# Side-chain recognition between a minibinder and a YbjN domain-containing protein

The target was a YbjN domain-containing protein, represented by this sequence: MEQFRTYFMFRGEDDQQIFSVRTFYDRSHQIDDKPQLLESVDDWNRRTLWPKVYTHTHDDGTVRLIGEAQMLIGMGVSLEHFVSSTVSWVRAAIEFDKWLVEQLGLEQEINEADKPEDDE

The starting design was a minibinder of 84 residues: EKIIKIKIIKTENGNFTIEIVIKADFFRNEKFLTGVLKFISFLEQVKRESGNDTLSTESLKKLFAEFLPDFFDDDDDEDFEIFD

Predicted structure:
């Protein structure tokens, strides 16, 4: 996975305004692999705070993943809290993709070093 | 190579969405991510204070450059778009 498509979204109004970060993962999975994919996604969601991850199944028989985190901001948040929380969410979204590759053995040769870190 | 595409998508109720398409390594850069988030927070403040005001693409590019002077190239117009 080399590129993230990430949306930073304000939704709602006034005291109920919500800030959301939604990441669309680039990797395409086949529908036949969906049951295994769902088990891994559920395992992630049970053990982590962010992002919540879910599937989107396309008519062409492919499945892609979406990760999402959000906070209520309508009552006010400090800038430092807003930034720190959102940084954590973005980093977690990156870690999910890395974890999924290791979990499912999806590693591929790539020119860039997004490989599991056996060397520190 | 700079691979940053930033689109500001305005919604019906005056909220907005910022789409960023970028290599993961840039998101690991805390200064970049912090600058982006401060820019986003400032835009929300301006919208909240000004109501339904619409900022031009040039004004938004200037503001973005103030928060991220090291990361924004002024000749990359296709990297910064506003959508309704």
């Amino acid at each position: 996975m080399e590129q993230f498509r990430t949306y930073f979204m304000f939704r709602g109004e006034d005291d109920q305004q919500i800030f959301s970060v939604r990441t669309f993962y680039d990797r395409s999975h086949q529908i036949d692999d969906k049951p295994q994919l769902l088990e891994s996604v559920d395992d992630w969601n049970r053990r982590t705070l962010w992002p919540k991850v879910y599937t989107h199944t396309h008519d062409d028989g492919t499945v892609r993943l979406i990760g999402e985190a959000q906070m209520l901001i309508g009552m006010g948040v400090s800038l430092e809290h807003f930034v720190s929380s959102t940084v954590s969410w973005v980093r977690a979204a990156i870690e999910f993709d890395k974890w999924l590759v290791e979990q499912l053995g999806l590693e591929q040769e790539i020119n860039e070093a997004d490989k599991p870190e056996d060397d520190e | 190579e700079k691979i940053i595409k930033i689109k500001i998508i305005k919604t019906e109720n005056g909220n907005f969405t910022i789409e960023i398409v970028i290599k993961a390594d840039f998101f690991r850069n805390e200064k970049f991510l912090t600058g982006v988030l401060k820019f986003i927070s400032f835009l929300e403040q301006v919208k909240r204070e000004s109501g339904n005001d619409t900022l031009s693409t040039e004004s938004l590019k200037k503001l973005f450059a103030e928060f991220l002077p090291d990361f924004f190239d002024d000749d990359d117009d296709e990297d910064f778009e506003i959508f309704d």

The site on the target had two parts. One was a strand running from Q3 to R11, in which F4, T6, F8 and F10 alternated with R5, Y7 and M9, with loop residues E2, G12, E13 and Q17 nearby. The other was a largely nonpolar helical surface formed by L79, F82, V83, T86, V87, V90, R91 and I94.

All structures and changes in binding were predicted by computer, with nothing measured in the laboratory. Each variant was compared with its parent, the best design up to that point. Below, target residues are labelled as such, and all others belong to the binder.

## N15→D + I22→V + L63→H

N15 and I22 lay in the binder's second strand and L63 in its third helix. They had no assignable contacts, because the starting design could not be placed reliably on the target. With these mutations in place, the binder was predicted to outperform its parent by a wide margin, and all three were carried forward.

D15 rested against target R11 and hydrogen-bonded to the backbone of target G12, while V22 paired backbone to backbone with target F4. H63 had no consistent partner. An acid beside an arginine may have helped align the strands, but no mutation was tested alone.

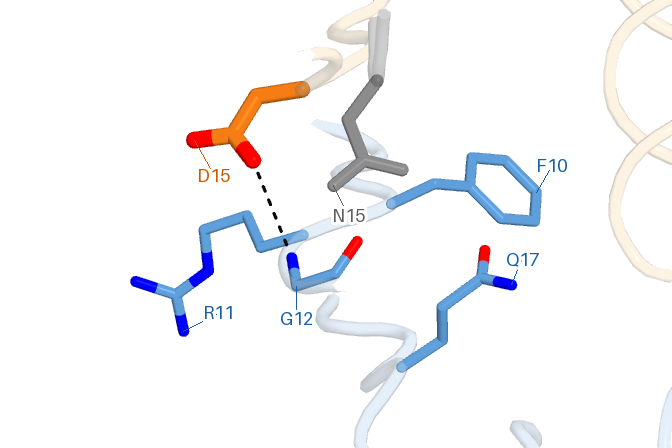
N15→D with target F10, R11, G12 and Q17, showing the old side chain in gray, the new one in orange and target residues in blue. These views use one predicted model apiece and draw its polar contacts as dashes; some don't hold up in repeat predictions, and the text doesn't count them.

## L43→P

L43, in the second helix, touched target L79. By the model's reckoning, the proline variant was a weaker binder than the parent. P43 made no lasting contact, and the binder shifted, bringing I40 against target F19 and F82. Proline lacks the amide hydrogen that a helix uses, so it probably distorted the helix as well as removing a nonpolar contact.

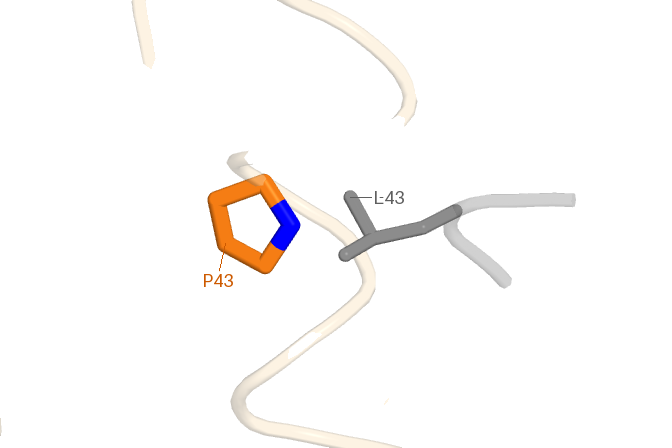
L43→P, with the parent laid onto the variant's pose.

## F16→M

F16, in the second strand, shared a backbone hydrogen bond with target F10 and also lay against that residue. Of the two designs, the better predicted binder was the variant, which became the parent.

M16 kept both interactions. Elsewhere, V22 met target F4, R28 reached target K98, and I40 touched target V87. Exchanging a rigid ring for a flexible chain may have let the surfaces settle closer together.

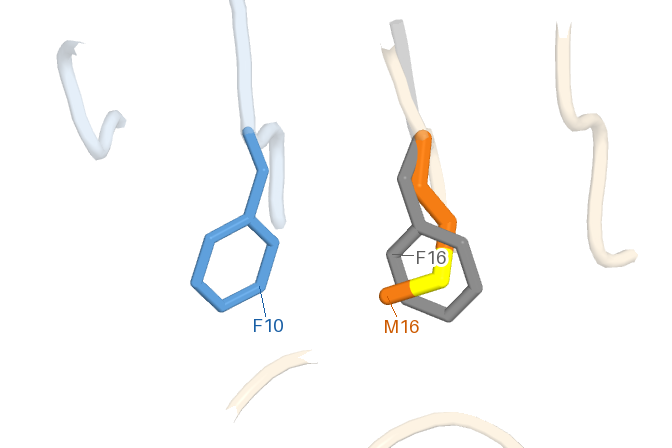
F16→M beside target F10.

## E19→F

E19, midway along the second strand, leaned on target Y7 and formed a hydrogen bond with it. Phenylalanine here was predicted to impair binding severely, and no dependable complex emerged. Although aromatic rings can associate, this side chain could not replace glutamate's hydrogen bond, which suggested that the position needed a polar group.

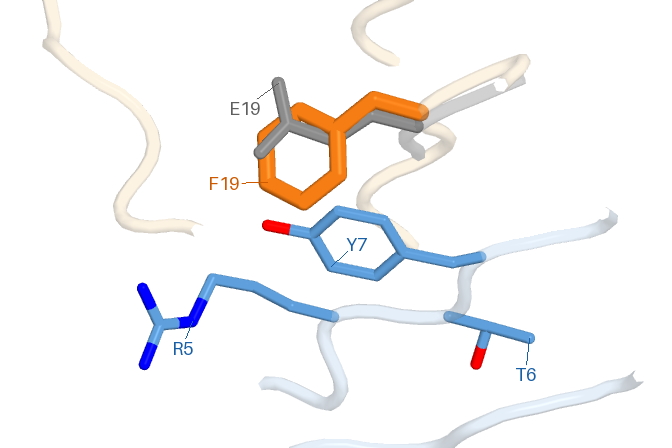
E19→F with target R5, T6 and Y7.

## K61→H

K61, in the third helix, touched target F10. When histidine was tried, modelled binding dropped sharply. H61 had no persistent contact, the salt bridge from R28 to target E2 disappeared, and F32 left target T6 and V90. New contacts from I40 to target T86 and from E44 to target L79 apparently did not compensate. Lysine's long methylene chain may have supplied a reach that histidine lacked.

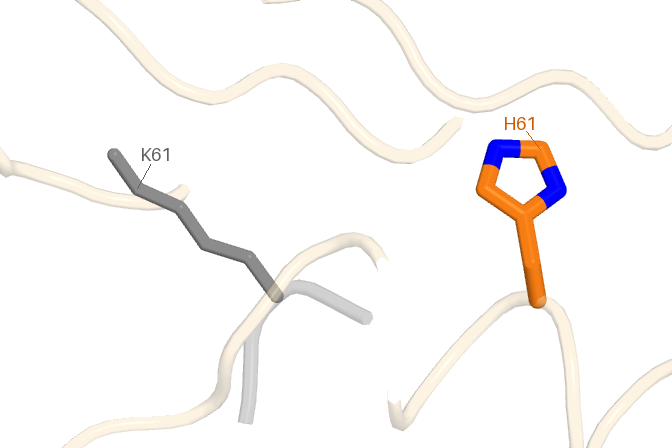
K61→H, with the parent superimposed on the variant's pose.

## I20→L + A24→E + E30→Y

I20, in the second strand, paired with the backbone of target T6 and touched target F8. A24, in the first helix, bonded to the backbone of target E2 and nestled against target E2 and F4. E30, in the second helix, had no regular partner. The computed effect on target engagement was a large reduction.

The variant could not be positioned with confidence. A larger, acidic residue next to target E2 could have caused crowding and repulsion, although either accompanying mutation might have been responsible.

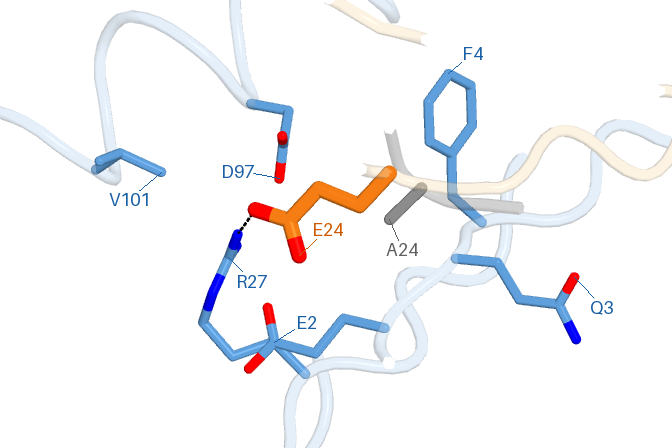
A24→E with target E2, Q3, F4, R27, D97 and V101.

## E19→I + L33→R + L60→F

E19 hydrogen-bonded to target Y7, L33 in the second helix touched target V90, and L60 in the third lay against target F10 and F82. With all three replaced, the binder fell far short of the parent in the prediction.

No reliable arrangement was found. The set removed a hydrogen-bonding group, put a charge at a nonpolar contact and added bulk beside aromatic rings. Any of these could have contributed.

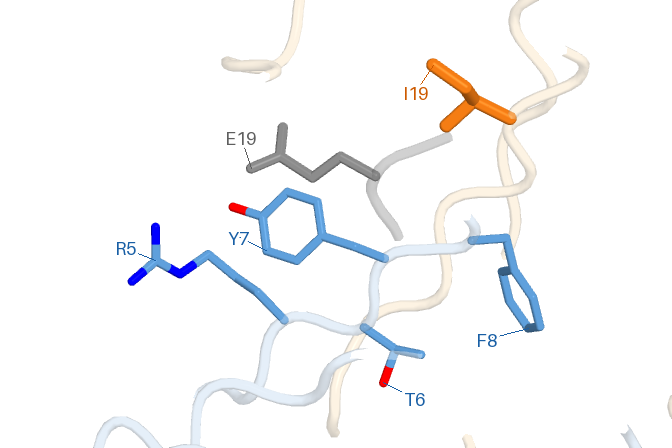
E19→I with target R5, T6, Y7 and F8, the variant laid onto the parent's pose.

## M16→L

M16 touched target F10 and paired with its backbone. The model judged the leucine variant a stronger binder than the parent, and the mutation was retained.

L16 made the same contacts, while R28 lost its salt bridge to target E2, so the contacts did not explain the gain. Leucine has fewer rotatable bonds than methionine and may have filled the space at a lower cost in flexibility.

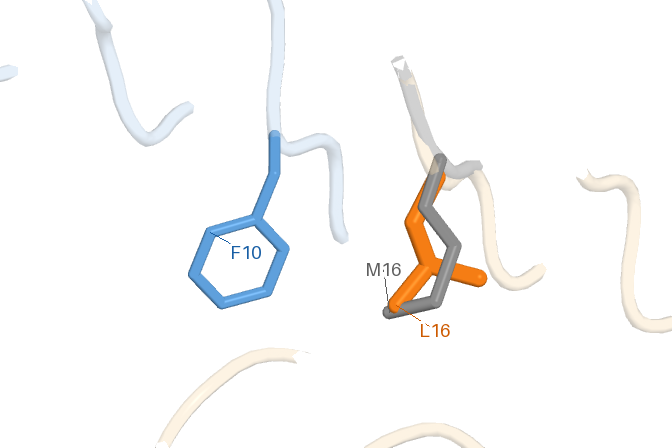
M16→L beside target F10.

## L68→D

L68, in a loop, rested on target F8. Between the parent and the aspartate variant, the prediction strongly favored the parent. D68 no longer engaged the target. F32 moved from target T6 and V90 to target I94, which L33 also reached, and K23 met target M1. A short, charged side chain was probably a poor substitute for leucine beside a phenyl ring.

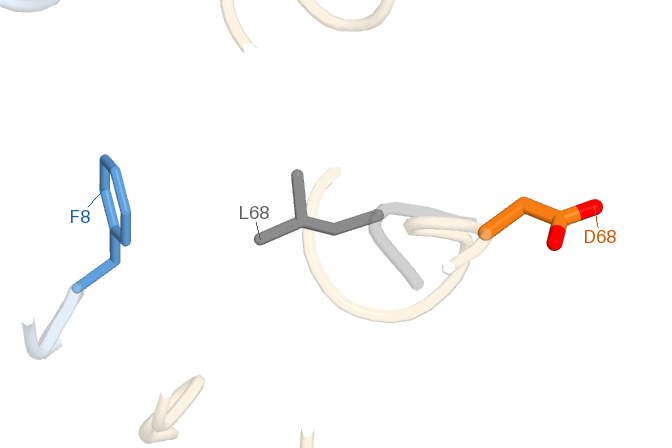
L68→D beside target F8.

## L16→I

L16 both lay against target F10 and bonded to its backbone. Its isomer, isoleucine, was predicted to impair binding. I16 preserved the hydrogen bond but lost the packing, although I18 gained a contact with target F8. Shape was the likely cause, since isoleucine branches nearer the backbone and carries less bulk at its tip.

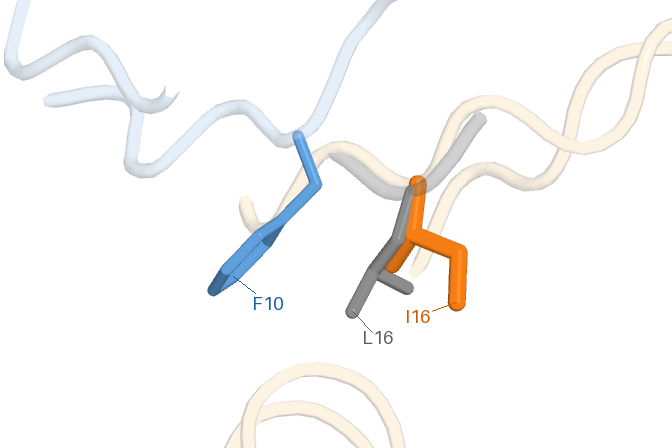
L16→I beside target F10.

## L16→G

Glycine was tried at the same position, removing the side chain that met target F10. Computed binding fell steeply, and the binder had no well-defined placement. Glycine can still form backbone hydrogen bonds, but it offers almost no nonpolar surface and probably loosened the strand.

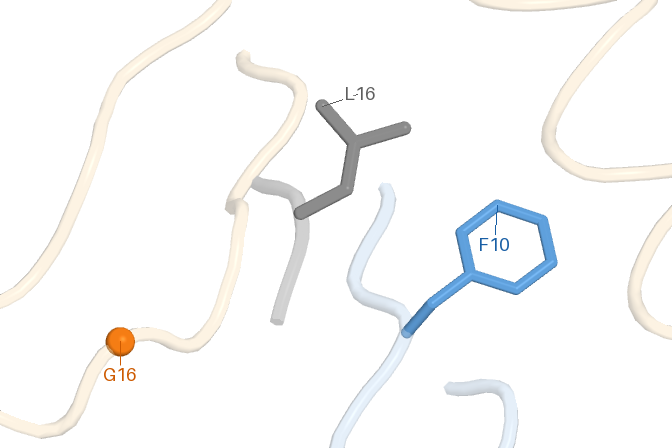
L16→G with target F10, the variant laid onto the parent's pose.

## L60→V

L60 contacted target F10 and F82 from the third helix. Shortening it to valine reduced predicted engagement relative to the parent. V60 still touched both residues, while T57 left target Q17 and K23 reached target M1. The smaller side chain may have fitted less snugly, and valine is also less favorable in a helix.

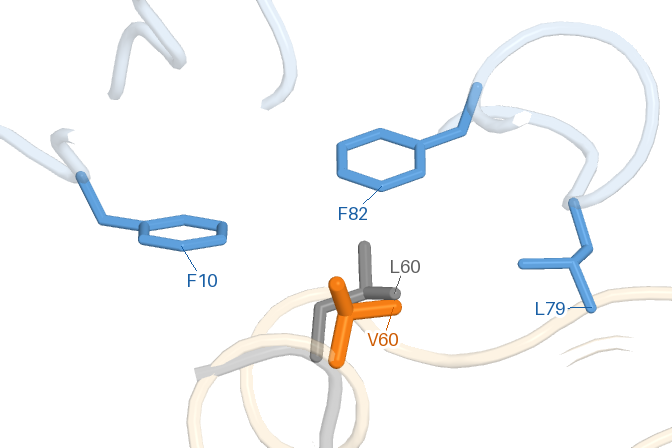
L60→V with target F10, L79 and F82.

## T54→I

T54, a loop residue, touched target S78. With isoleucine in its place, the binder was predicted to outperform the parent, and this variant was carried forward.

I54 itself had no stable contact with the target. The binder shifted so that I18 met target F10, E19 formed a salt bridge with target R5, and F27 reached target F8 while leaving target T23. A24 gave up its packing against target E2 and F4. The benefit therefore seemed indirect, arising from a different seating of the binder.

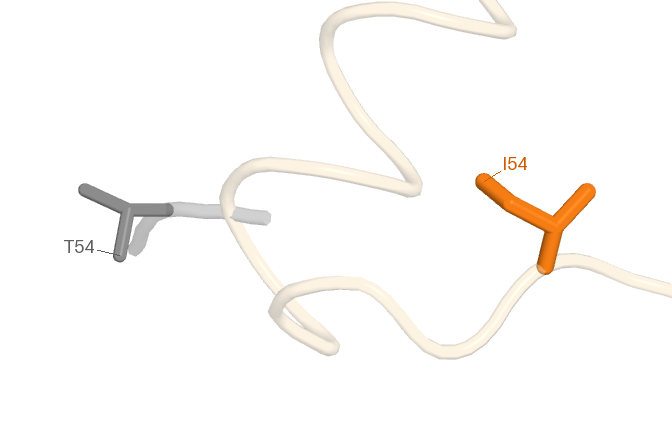
T54→I, with the parent laid onto the variant's pose.

## E44→L

E44, in the second helix, lay against target F10 and hydrogen-bonded to target Q17. By the model's estimate, the leucine variant was a much weaker binder than the parent.

L44 touched target F10 and F82 but could not keep the hydrogen bond. Although some contacts formed elsewhere, I18 left target F10, V21 left target Q3, and A24 lost its backbone bond to target E2. Glutamate probably suited this boundary because it combined a nonpolar stem with a polar tip.

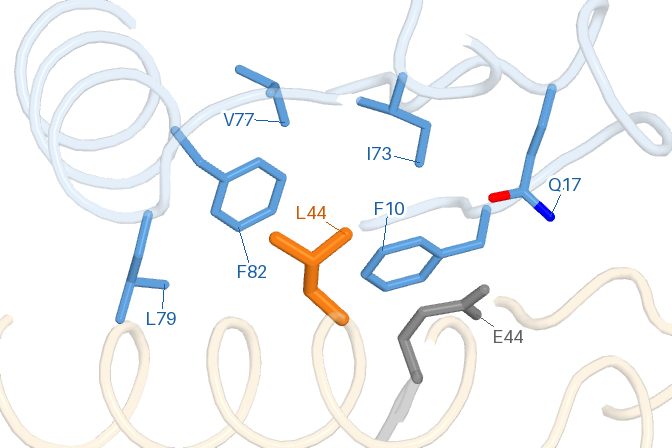
E44→L with target F10, Q17, I73, V77, L79 and F82.

## T57→A

T57, in the third helix, had no regular target contact in this parent. Of the two designs, the better modelled binder was the parent.

A57 touched target Q17 and I73, but the binder shifted, reversing the contact changes at I18, E19, A24 and F27 that had accompanied T54→I. That arrangement, including the salt bridge to target R5, appeared to be worth more than the new local contacts.

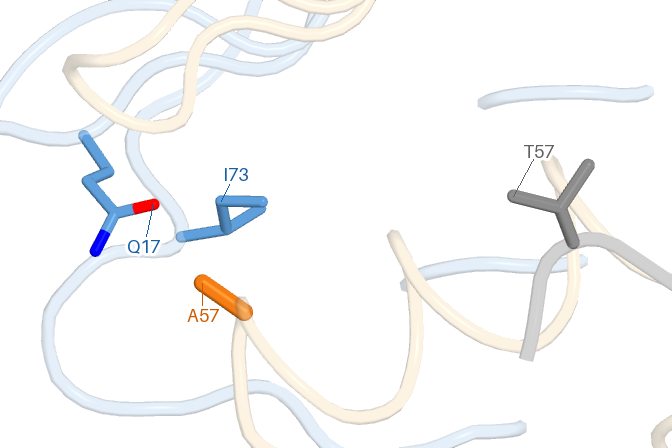
T57→A with target Q17 and I73, the parent laid onto the variant's pose.

## A24→F + L33→F + E44→D

A24 bonded to the backbone of target E2, L33 touched target V87 and V90, and E44 spanned target F10 and Q17. Together, these mutations were expected to impair binding greatly, and the model found no convincing complex. The added rings may have crowded the interface, or aspartate may have been too short to reach target Q17. Their effects could not be separated.

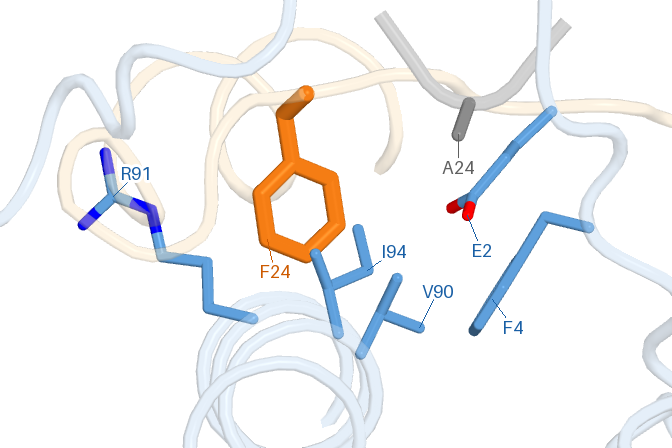
A24→F with target E2, F4, V90, R91 and I94, the variant laid onto the parent's pose.

## N29→D

N29 sat in a loop with no consistent target partner. When aspartate was tried, predicted binding held about steady, and the parent was kept. D29 also stayed clear of the target, which probably explained why the added charge mattered little.

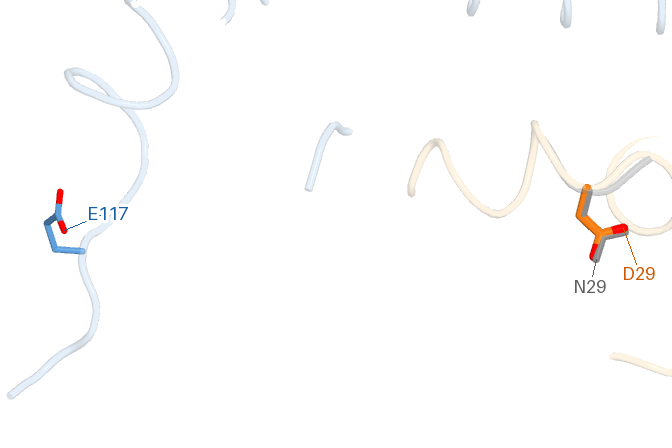
N29→D with target E117.

## The resulting design

The best design carried N15→D + F16→L + I22→V + T54→I + L63→H. It had a confidently modelled interface and was predicted to bind far better than the starting design.

Its sequence was: EKIIKIKIIKTENGDLTIEIVVKADFFRNEKFLTGVLKFISFLEQVKRESGNDILSTESLKKHFAEFLPDFFDDDDDEDFEIFD

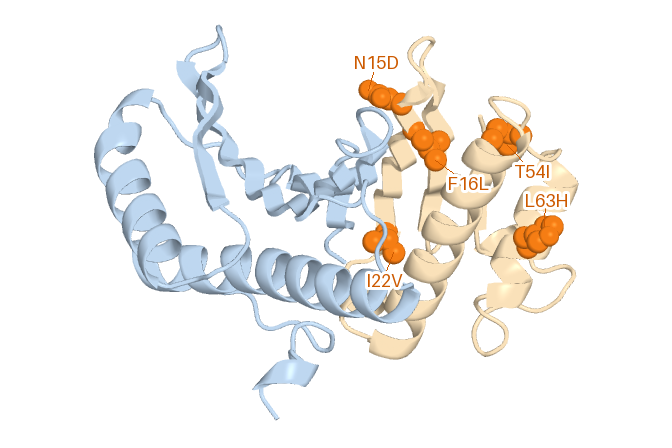
The whole final complex, with the target in pale blue, the binder in pale orange and side chains that differ from the start as orange spheres.

## What the target asked of a binder

The predictions favored a binder that paired with the target's strand, using the backbones of positions 16, 18, 20, 22 and 24 against target F10, F8, T6, F4 and E2. At position 16 they preferred leucine, which surpassed methionine, phenylalanine, isoleucine and glycine. Alongside the strand, nonpolar F27, L33, L37 and I40 covered the target's phenylalanines and its helical surface around target V87 and V90. L43, L60, K61 and L68 were each preferred to the replacements tried, although they were tested before T54→I shifted the binder and were not among the final contacts.

The favored design also placed acids at the polar margins: D15 by target R11, E19 by target R5 and Y7, and E44 by target Q17. Single mutations supported the two glutamates, whereas D15 was never tested alone. The predictions argued against making those glutamates hydrophobic, putting proline in the second helix or glycine in the pairing strand, placing a charge against target F8, and gaining a local contact at the expense of the overall fit.